Biochemist: A phenylalanine on one of the target's helices marks this site, with other aromatic rings nearby and an arginine on a neighbouring loop. The target is a bacterial VapC family toxin from a type II toxin-antitoxin system, and the binder is a nanobody, numbered sequentially along its chain.

Target: MRKVLIDTNMYSAFKRGNKDIVSAFQHIDYIGINIVVLAELYAGFKGSKKENSNRIELESFINSPRVHFINNDMDTADFYAQIFNSLKKKGTPIPTNDIWIAASALQNGLALFTLDKHFQYVDGLILK

Starting nanobody: EVQLVESGGGLVQAGGSLRLSCVASGITLGKYSQAWYRQPPGNERDWVATIRGTRTYYADSVKGRFTVSRDNAKNTLYLQMNSLEPEDTATYYCWDWGEFIWGQGTLVTVSS

Computed backbone of the complex, before any changes:
Amino acid sequence: MRKVLIDTNMYSAFKRGNKDIVSAFQHIDYIGINIVVLAELYAGFKGSKKENSNRIELESFINSPRVHFINNDMDTADFYAQIFNSLKKKGTPIPTNDIWIAASALQNGLALFTLDKHFQYVDGLILK
Amino acid sequence: EVQLVESGGGLVQAGGSLRLSCVASGITLGKYSQAWYRQPPGNERDWVATIRGTRTYYADSVKGRFTVSRDNAKNTLYLQMNSLEPEDTATYYCWDWGEFIWGQGTLVTVSS
């Protein structure tokens, strides 16, 4: 069963109709999207004259049968701390929001489907 | 195999009307959202309208002129386009949020 978590740039590439990404999504059984990704998307929408259309598209995506919303909790925070300290020890920091996304992936046993190579530094994280 | 097939495009004068159809096979429309998008010549694909259950949503540029609907018995999505303008010229695509499937597109040309 193919299961992934996606980040903000992956959603954006899917929304733009990138053929390879749309094709990949068609073959994935479970697509998780975390609250942090929603926050980043909403922040981008609020600066746009297309805010309402962007929200309608995101709602349609989240209501799709293979797509599942994932919130953060106390366990996510614990995974965050583990990743943060591991990256600090290695000297390979990544943006704070990316740490939250990686924490969500580890907590839920999901591979991360991303265009961002920064995630390669996160121990234990499987990249699709 | 899953397919969406659009039809009803063509050449129309400004102020005219067209009705586009999108017939689905291999899937059943109705439970999830379906949408119309359009791609003007030389430009990116733009969202036009979405239907989810009985609710409909429209891009600002088409509100009041276009109507999206679905006939579940015919497994068909429709776009009624009234008061057409030259800037509505585009290839129109239907899209299913349930299976993430595009149709092949139907060309609409609006002459001034």
């Amino acid at each position: 069963m193919r299961k992934v978590l996606i980040d903000t740039n992956m959603y954006s590439a899917f929304k733009r109709g990138n053929k390879d990404i749309v094709s990949a999504f068609q073959h994935i059984d479970y697509i998780g999207i975390n609250i942090v990704v929603l926050a980043e998307l909403y922040a981008g929408f609020k600066g746009s004259k297309k805010e309402n259309s962007n929200r309608i598209e995101l709602e349609s995506f989240i209501n799709s049968p293979r797509v599942h919303f994932i919130n953060n909790d106390m366990d996510t925070a614990d995974f965050y701390a583990q990743i943060f300290n591991s990256l600090k020890k290695k000297g390979t920091p990544i943006p704070t929001n990316d740490i939250w996304i990686a924490a969500s992936a580890l907590q839920n046993g999901l591979a991360l489907f991303t265009l961002d190579k920064h995630f390669q530094y996160v121990d234990g994280l499987i990249l699709k | 195999e899953v397919q969406l097939v659009e039809s009803g495009g063509g050449l129309v004068q400004a102020g005219g009307s067209l009705r586009l159809s999108c017939v689905a096979s291999g899937i059943t429309l109705g439970k999830y959202s379906q949408a119309w998008y359009r791609q003007p010549p030389g430009n990116e694909r733009d969202w036009v309208a979405t239907i989810r259950g009985t609710r409909t949503y429209y891009a600002d540029s088409v509100k009041g002129r276009f109507t999206v609907s679905r006939d579940n018995a015919k497994n068909t999505l429709y776009l009624q386009m009234n008061s057409l303008e030259p800037e509505d010229t585009a290839t129109y695509y239907c899209w299913d949020w349930g299976e993430f499937i595009w149709g092949q597109g139907t060309l609409v040309t609006v002459s001034s």

Structural biologist: Every structure and binding effect here is computed, not measured. The nanobody's CDR3 places Trp95, Trp97 and Phe100 against that phenylalanine, the target's Phe14. Each round is compared with the reference, the best design so far.

Biochemist: What comes of Thr50Tyr in CDR2 with Phe100Ile?

Structural biologist: That design is expected to be a much weaker binder. Ile100 keeps the backbone hydrogen bond to the target's Gln26 but loses the ring's contact with its Phe61 and Ser64. Tyr50 touches the target's Ser60 instead of Ile56, and the binder's Trp97 loses its backbone bond to Ser64. Either change could be responsible.

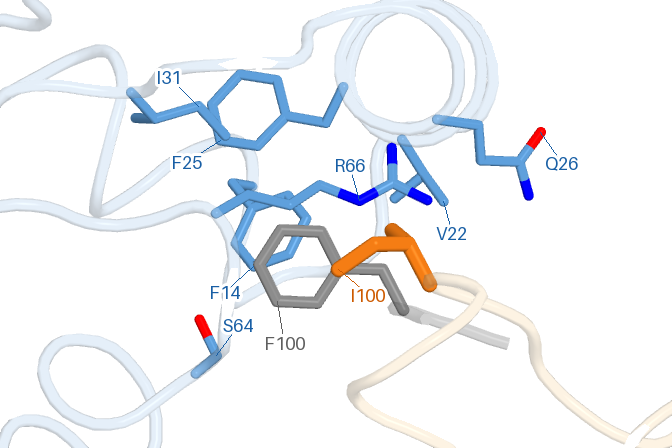
Phe100Ile near the target's Phe14, Phe25 and Gln26, with the old side chain gray, the new one orange and target residues blue. Each close-up shows one of several predicted models, with close polar atoms joined by dashes; a bond that most other predictions lack is treated as absent in the text.

Biochemist: And Thr28Ser and Ser33Ala in CDR1, with Phe100Trp?

Structural biologist: A far weaker binder is expected. The CDR1 positions hardly engage the target. Trp100 reaches further, to the target's Ile31 and Val67, but the binder's Glu99 loses its salt bridge to Arg66. The larger ring may crowd the site despite its extra contacts.

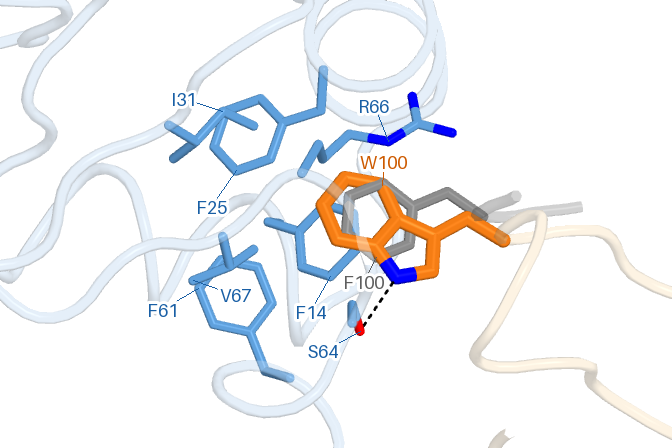
Phe100Trp with the target's Phe14, Phe25, Ile31 and Val67.

Biochemist: How about Tyr32Val, Arg52Asn and Phe100Ile?

Structural biologist: Expect a much weaker binder, with no reliable placement on the target. In the reference, Tyr32 lies against the target's Ser64 and Pro65, and Arg52 pairs with its Glu59. Both side chains go along with the Phe100 ring, so the blame cannot be divided.

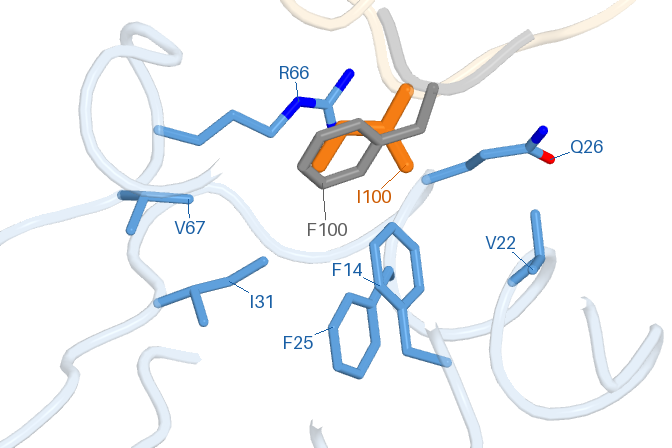
Phe100Ile beside the target's Phe14, Phe25 and Arg66.

Biochemist: Suppose we take Tyr32Phe, Trp95Thr and Phe100Tyr.

Structural biologist: This too is expected to be a far weaker binder. Phe32 preserves the tyrosine's packing, but little Thr95 gives up the tryptophan's hold on the target's Phe14 and Val22. Tyr100 hydrogen-bonds to the target's Ser64 while leaving Phe61. Lost hydrophobic cover is a plausible cause.

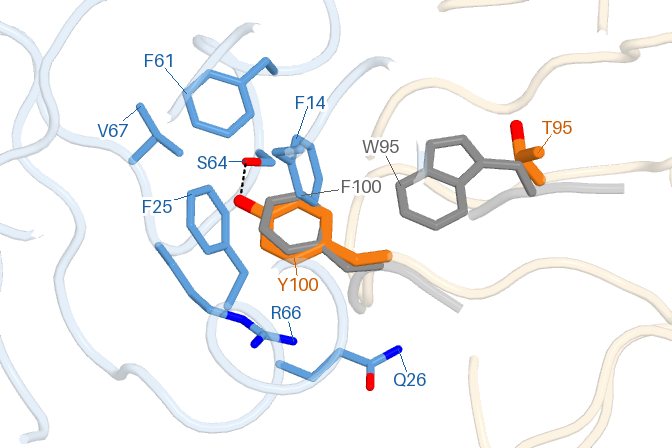
Phe100Tyr and Trp95Thr near the target's Phe14, Phe61 and Ser64.

Biochemist: What about Tyr32His with Phe100Leu?

Structural biologist: The pair is expected to give a much weaker binder. His32 retains only the target's Pro65. Leu100 still meets the target's Phe14 and Phe25, but no longer Phe61, Ser64 or Arg66, which suggests that a greasy side chain cannot simply stand in for a flat ring.

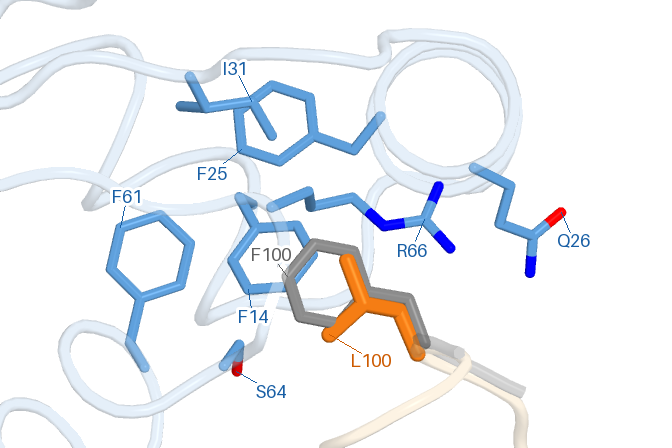
Phe100Leu among the target's Phe14, Phe25 and Phe61.

Biochemist: Next, Arg52Val, Trp97His and Ile101Asn?

Structural biologist: A much weaker binder is expected, and the complex cannot be modelled with confidence. Trp97 spans the target's Phe14, Glu57, Ser60 and Phe61, a surface histidine is probably too small to cover. Valine also cannot pair with the target's Glu59, while Ile101 only grazed its Gln26.

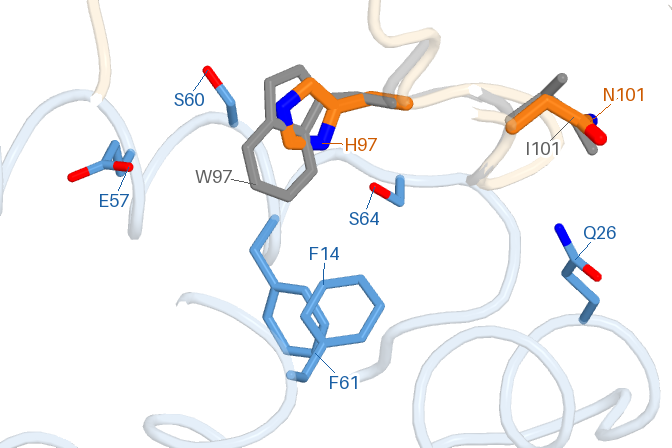
Trp97His and Ile101Asn near the target's Phe14, Gln26 and Phe61.

Biochemist: And Arg52His with Trp97Gln?

Structural biologist: Again we expect a far weaker binder, without a dependable pose. Histidine is shorter than arginine and mostly neutral, a poor partner for the target's Glu59. Flexible, polar glutamine offers none of the indole's broad face. Their separate costs are unknown.

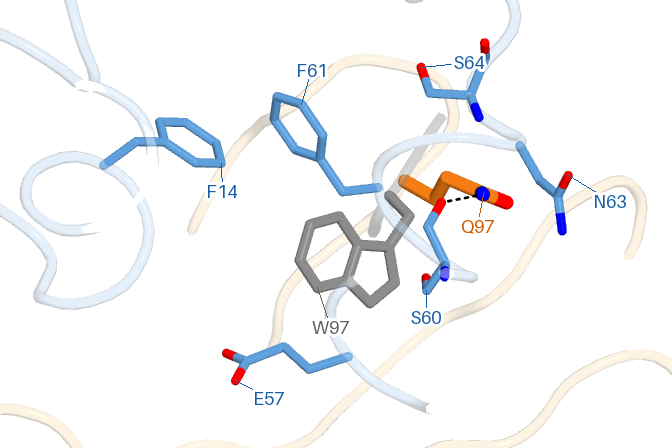
Trp97Gln beside the target's Glu57, Ser60 and Phe61.

Biochemist: What happens with Tyr57Gly and Phe100Asp?

Structural biologist: They are expected to make a much weaker binder, with no convincing docked arrangement. Glycine removes the CDR2 side chain that rested on the target's Ile56. Aspartate would put a charge among the target's phenylalanines, where shedding water is likely to be costly.

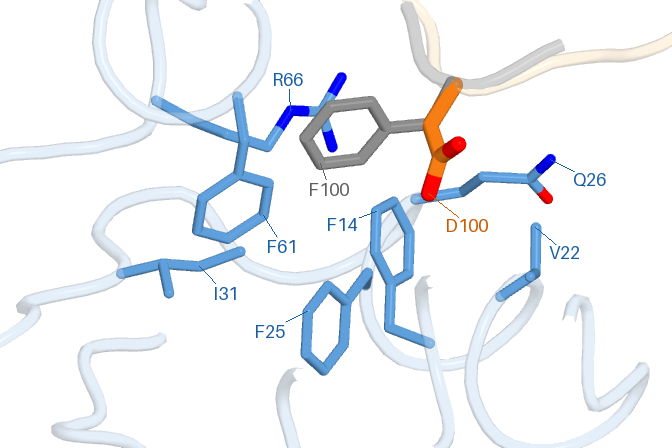
Phe100Asp, laid onto the earlier design's pose, near the target's Phe14, Phe25 and Phe61.

Biochemist: How do Tyr32Ile and Tyr57Leu fare?

Structural biologist: This design is expected to be a stronger binder and becomes the reference. Ile32 keeps the target's Pro65 but not Ser64. Leu57 takes over the packing on the target's Ile56, a natural aliphatic match, while the binder's Thr50 loses touch with it. The contacts do not explain the gain.

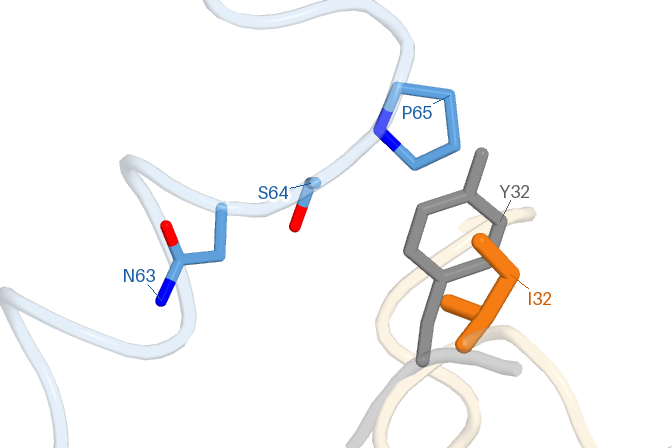
Tyr32Ile by the target's Asn63, Ser64 and Pro65.

Biochemist: Then Gly98Pro and Glu99Asn in CDR3?

Structural biologist: A weaker binder is expected. Pro98 keeps the backbone bond to the target's Arg66 and adds packing on its Pro65, but neutral Asn99 cannot form the glutamate's salt bridge. The lost charge or a stiffer loop could account for it.

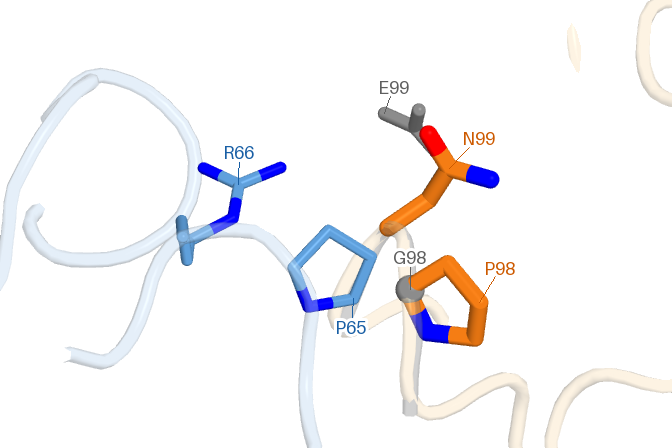
Gly98Pro and Glu99Asn with the target's Pro65 and Arg66.

Biochemist: What of Ile32Tyr, Gln34Glu and Gly98Asn?

Structural biologist: Together they are expected to yield a stronger binder, and all are carried forward. The restored Tyr32 hydrogen-bonds to the backbone of the target's Ser60 and lies along Ser60, Asn63, Ser64 and Pro65. Asn98 adds packing on Pro65, and position 34 has no steady contact before or after. These gains may outweigh losing the binder's Arg52 salt bridge and Leu57 packing, though no single change can be credited.

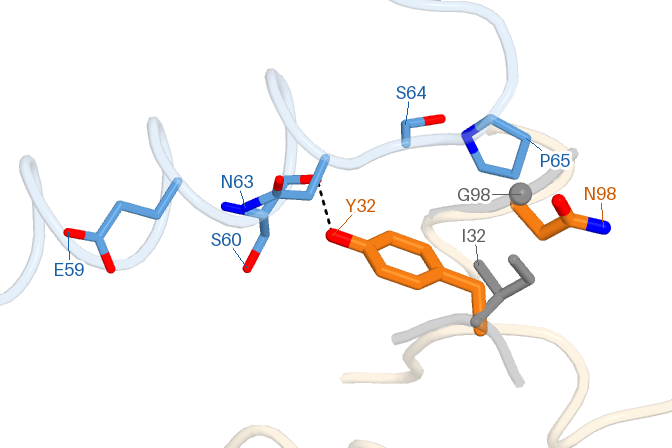
Ile32Tyr and Gly98Asn near the target's Ser60, Asn63, Ser64 and Pro65.

Biochemist: From there, Tyr32Leu and Phe100Tyr?

Structural biologist: We expect a much weaker binder. Leu32 has no hydroxyl to offer the backbone of the target's Ser60, and Tyr100 again leaves its Phe61, perhaps because the added hydroxyl shifts the ring. The binder also loses Trp97's backbone bond and Glu99's salt bridge.

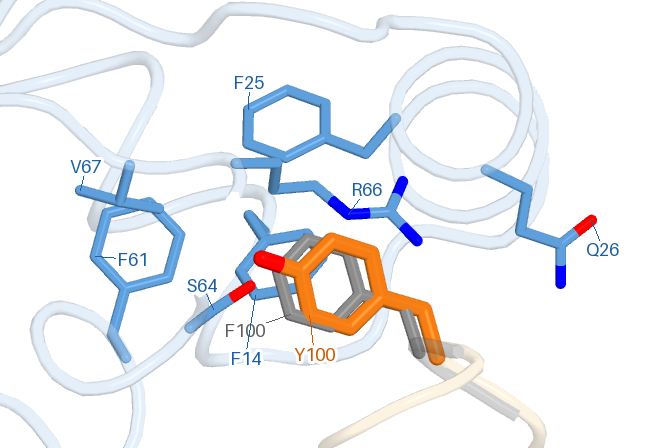
Phe100Tyr with the target's Phe14, Phe25, Phe61 and Arg66.

Biochemist: And Trp97Gln with Phe100Thr?

Structural biologist: A far weaker binder is expected, and its position is uncertain. Both rings that met the target's Phe61 give way to smaller polar groups, which probably leaves the aromatic patch without a partner.

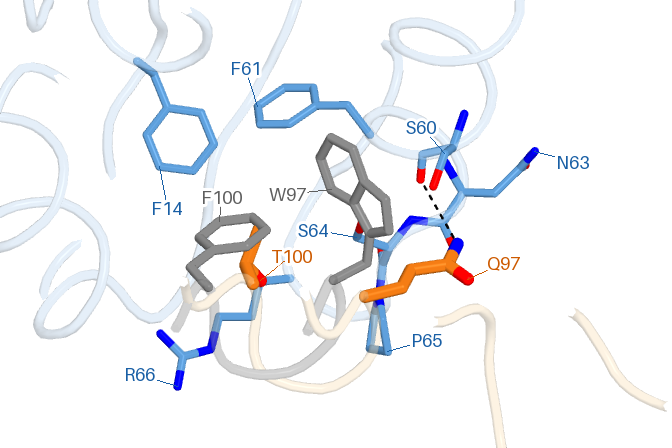
Phe100Thr and Trp97Gln near the target's Phe14, Phe61 and Ser64.

Biochemist: What do Trp97Phe and Glu99Gln do?

Structural biologist: The result is expected to be a much weaker binder. Phe97 holds the target's Ser60 and Phe61 but misses Glu57, and Gln99 merely brushes its Arg66. The binder's Tyr32 also loses its hydrogen bond, so the smaller ring, the missing charge or both may unsettle the wider fit.

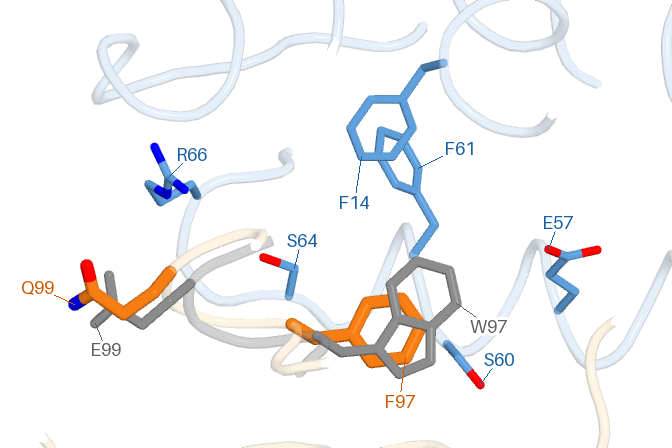
Trp97Phe and Glu99Gln with the target's Glu57, Phe61 and Arg66.

Biochemist: How about Tyr32Ile, Trp97Thr and Phe100Asp?

Structural biologist: That is expected to be a far weaker binder, with no trustworthy pose. Ile32 appeared in an earlier reference, so suspicion falls mainly on stripping the CDR3 rings from the target's aromatic patch.

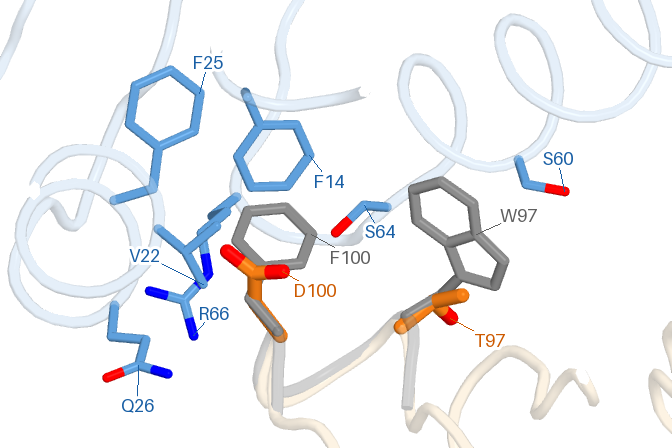
Phe100Asp and Trp97Thr, laid onto the earlier design's pose, near the target's Phe14, Phe25 and Ser60.

Biochemist: And Ser33Ala with Glu99Asp?

Structural biologist: Here a stronger binder is expected, and both changes stay. Position 33 has no steady contact either way. The shorter Asp99 gives up the salt bridge and only skims the target's Gln26 and Arg66, so the contacts leave the gain unexplained. Its negative charge may still suit the nearby arginine.

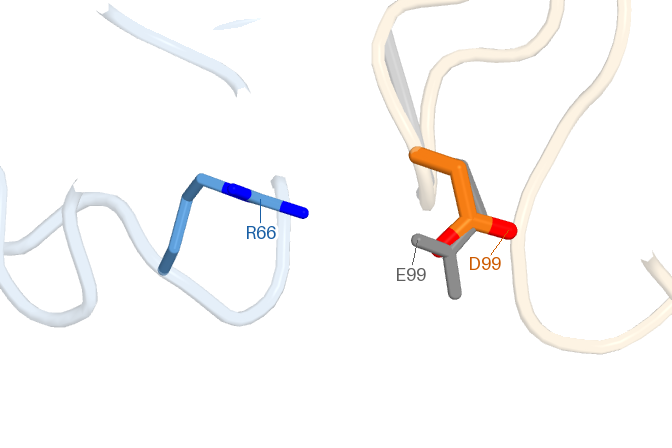
Glu99Asp beside the target's Arg66.

Biochemist: Which design comes out best overall?

Structural biologist: That one, expected to be a much stronger binder than the start, with a confidently modelled interface. It carries Ser33Ala, Gln34Glu, Tyr57Leu, Gly98Asn and Glu99Asp.

Final nanobody: EVQLVESGGGLVQAGGSLRLSCVASGITLGKYAEAWYRQPPGNERDWVATIRGTRTLYADSVKGRFTVSRDNAKNTLYLQMNSLEPEDTATYYCWDWNDFIWGQGTLVTVSS

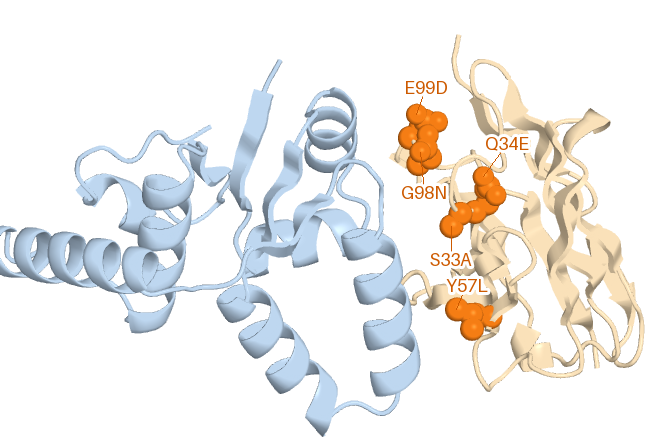
The final complex, with the target pale blue, the binder pale orange and side chains differing from the start as orange spheres.

Biochemist: So what does this target want from a binder?

Structural biologist: The predictions favor an aromatic CDR3: Phe100 against the target's Phe14, Phe25 and Phe61, Trp97 on its Ser60 and Phe61, and Trp95 on its Phe14 and Val22. Backbone bonds run from binder positions 97, 98 and 100 to the target's Ser64, Arg66 and Gln26. Tyr32 suits the target's stretch from Ser60 to Pro65, although isoleucine can be tolerated. In the framework, whose residues go unvaried, Tyr37 hydrogen-bonds to the target's Glu57, Trp47 covers its Ser53 and Ile56, and Asp46 pairs with its Lys50.

The favored designs keep an acidic residue at binder position 99, but salt bridges from positions 52 and 99 appear dispensable. Avoid shrinking the tryptophans or replacing Phe100, even with another ring. Every design that does so is expected to be a much weaker binder, though always with other changes alongside.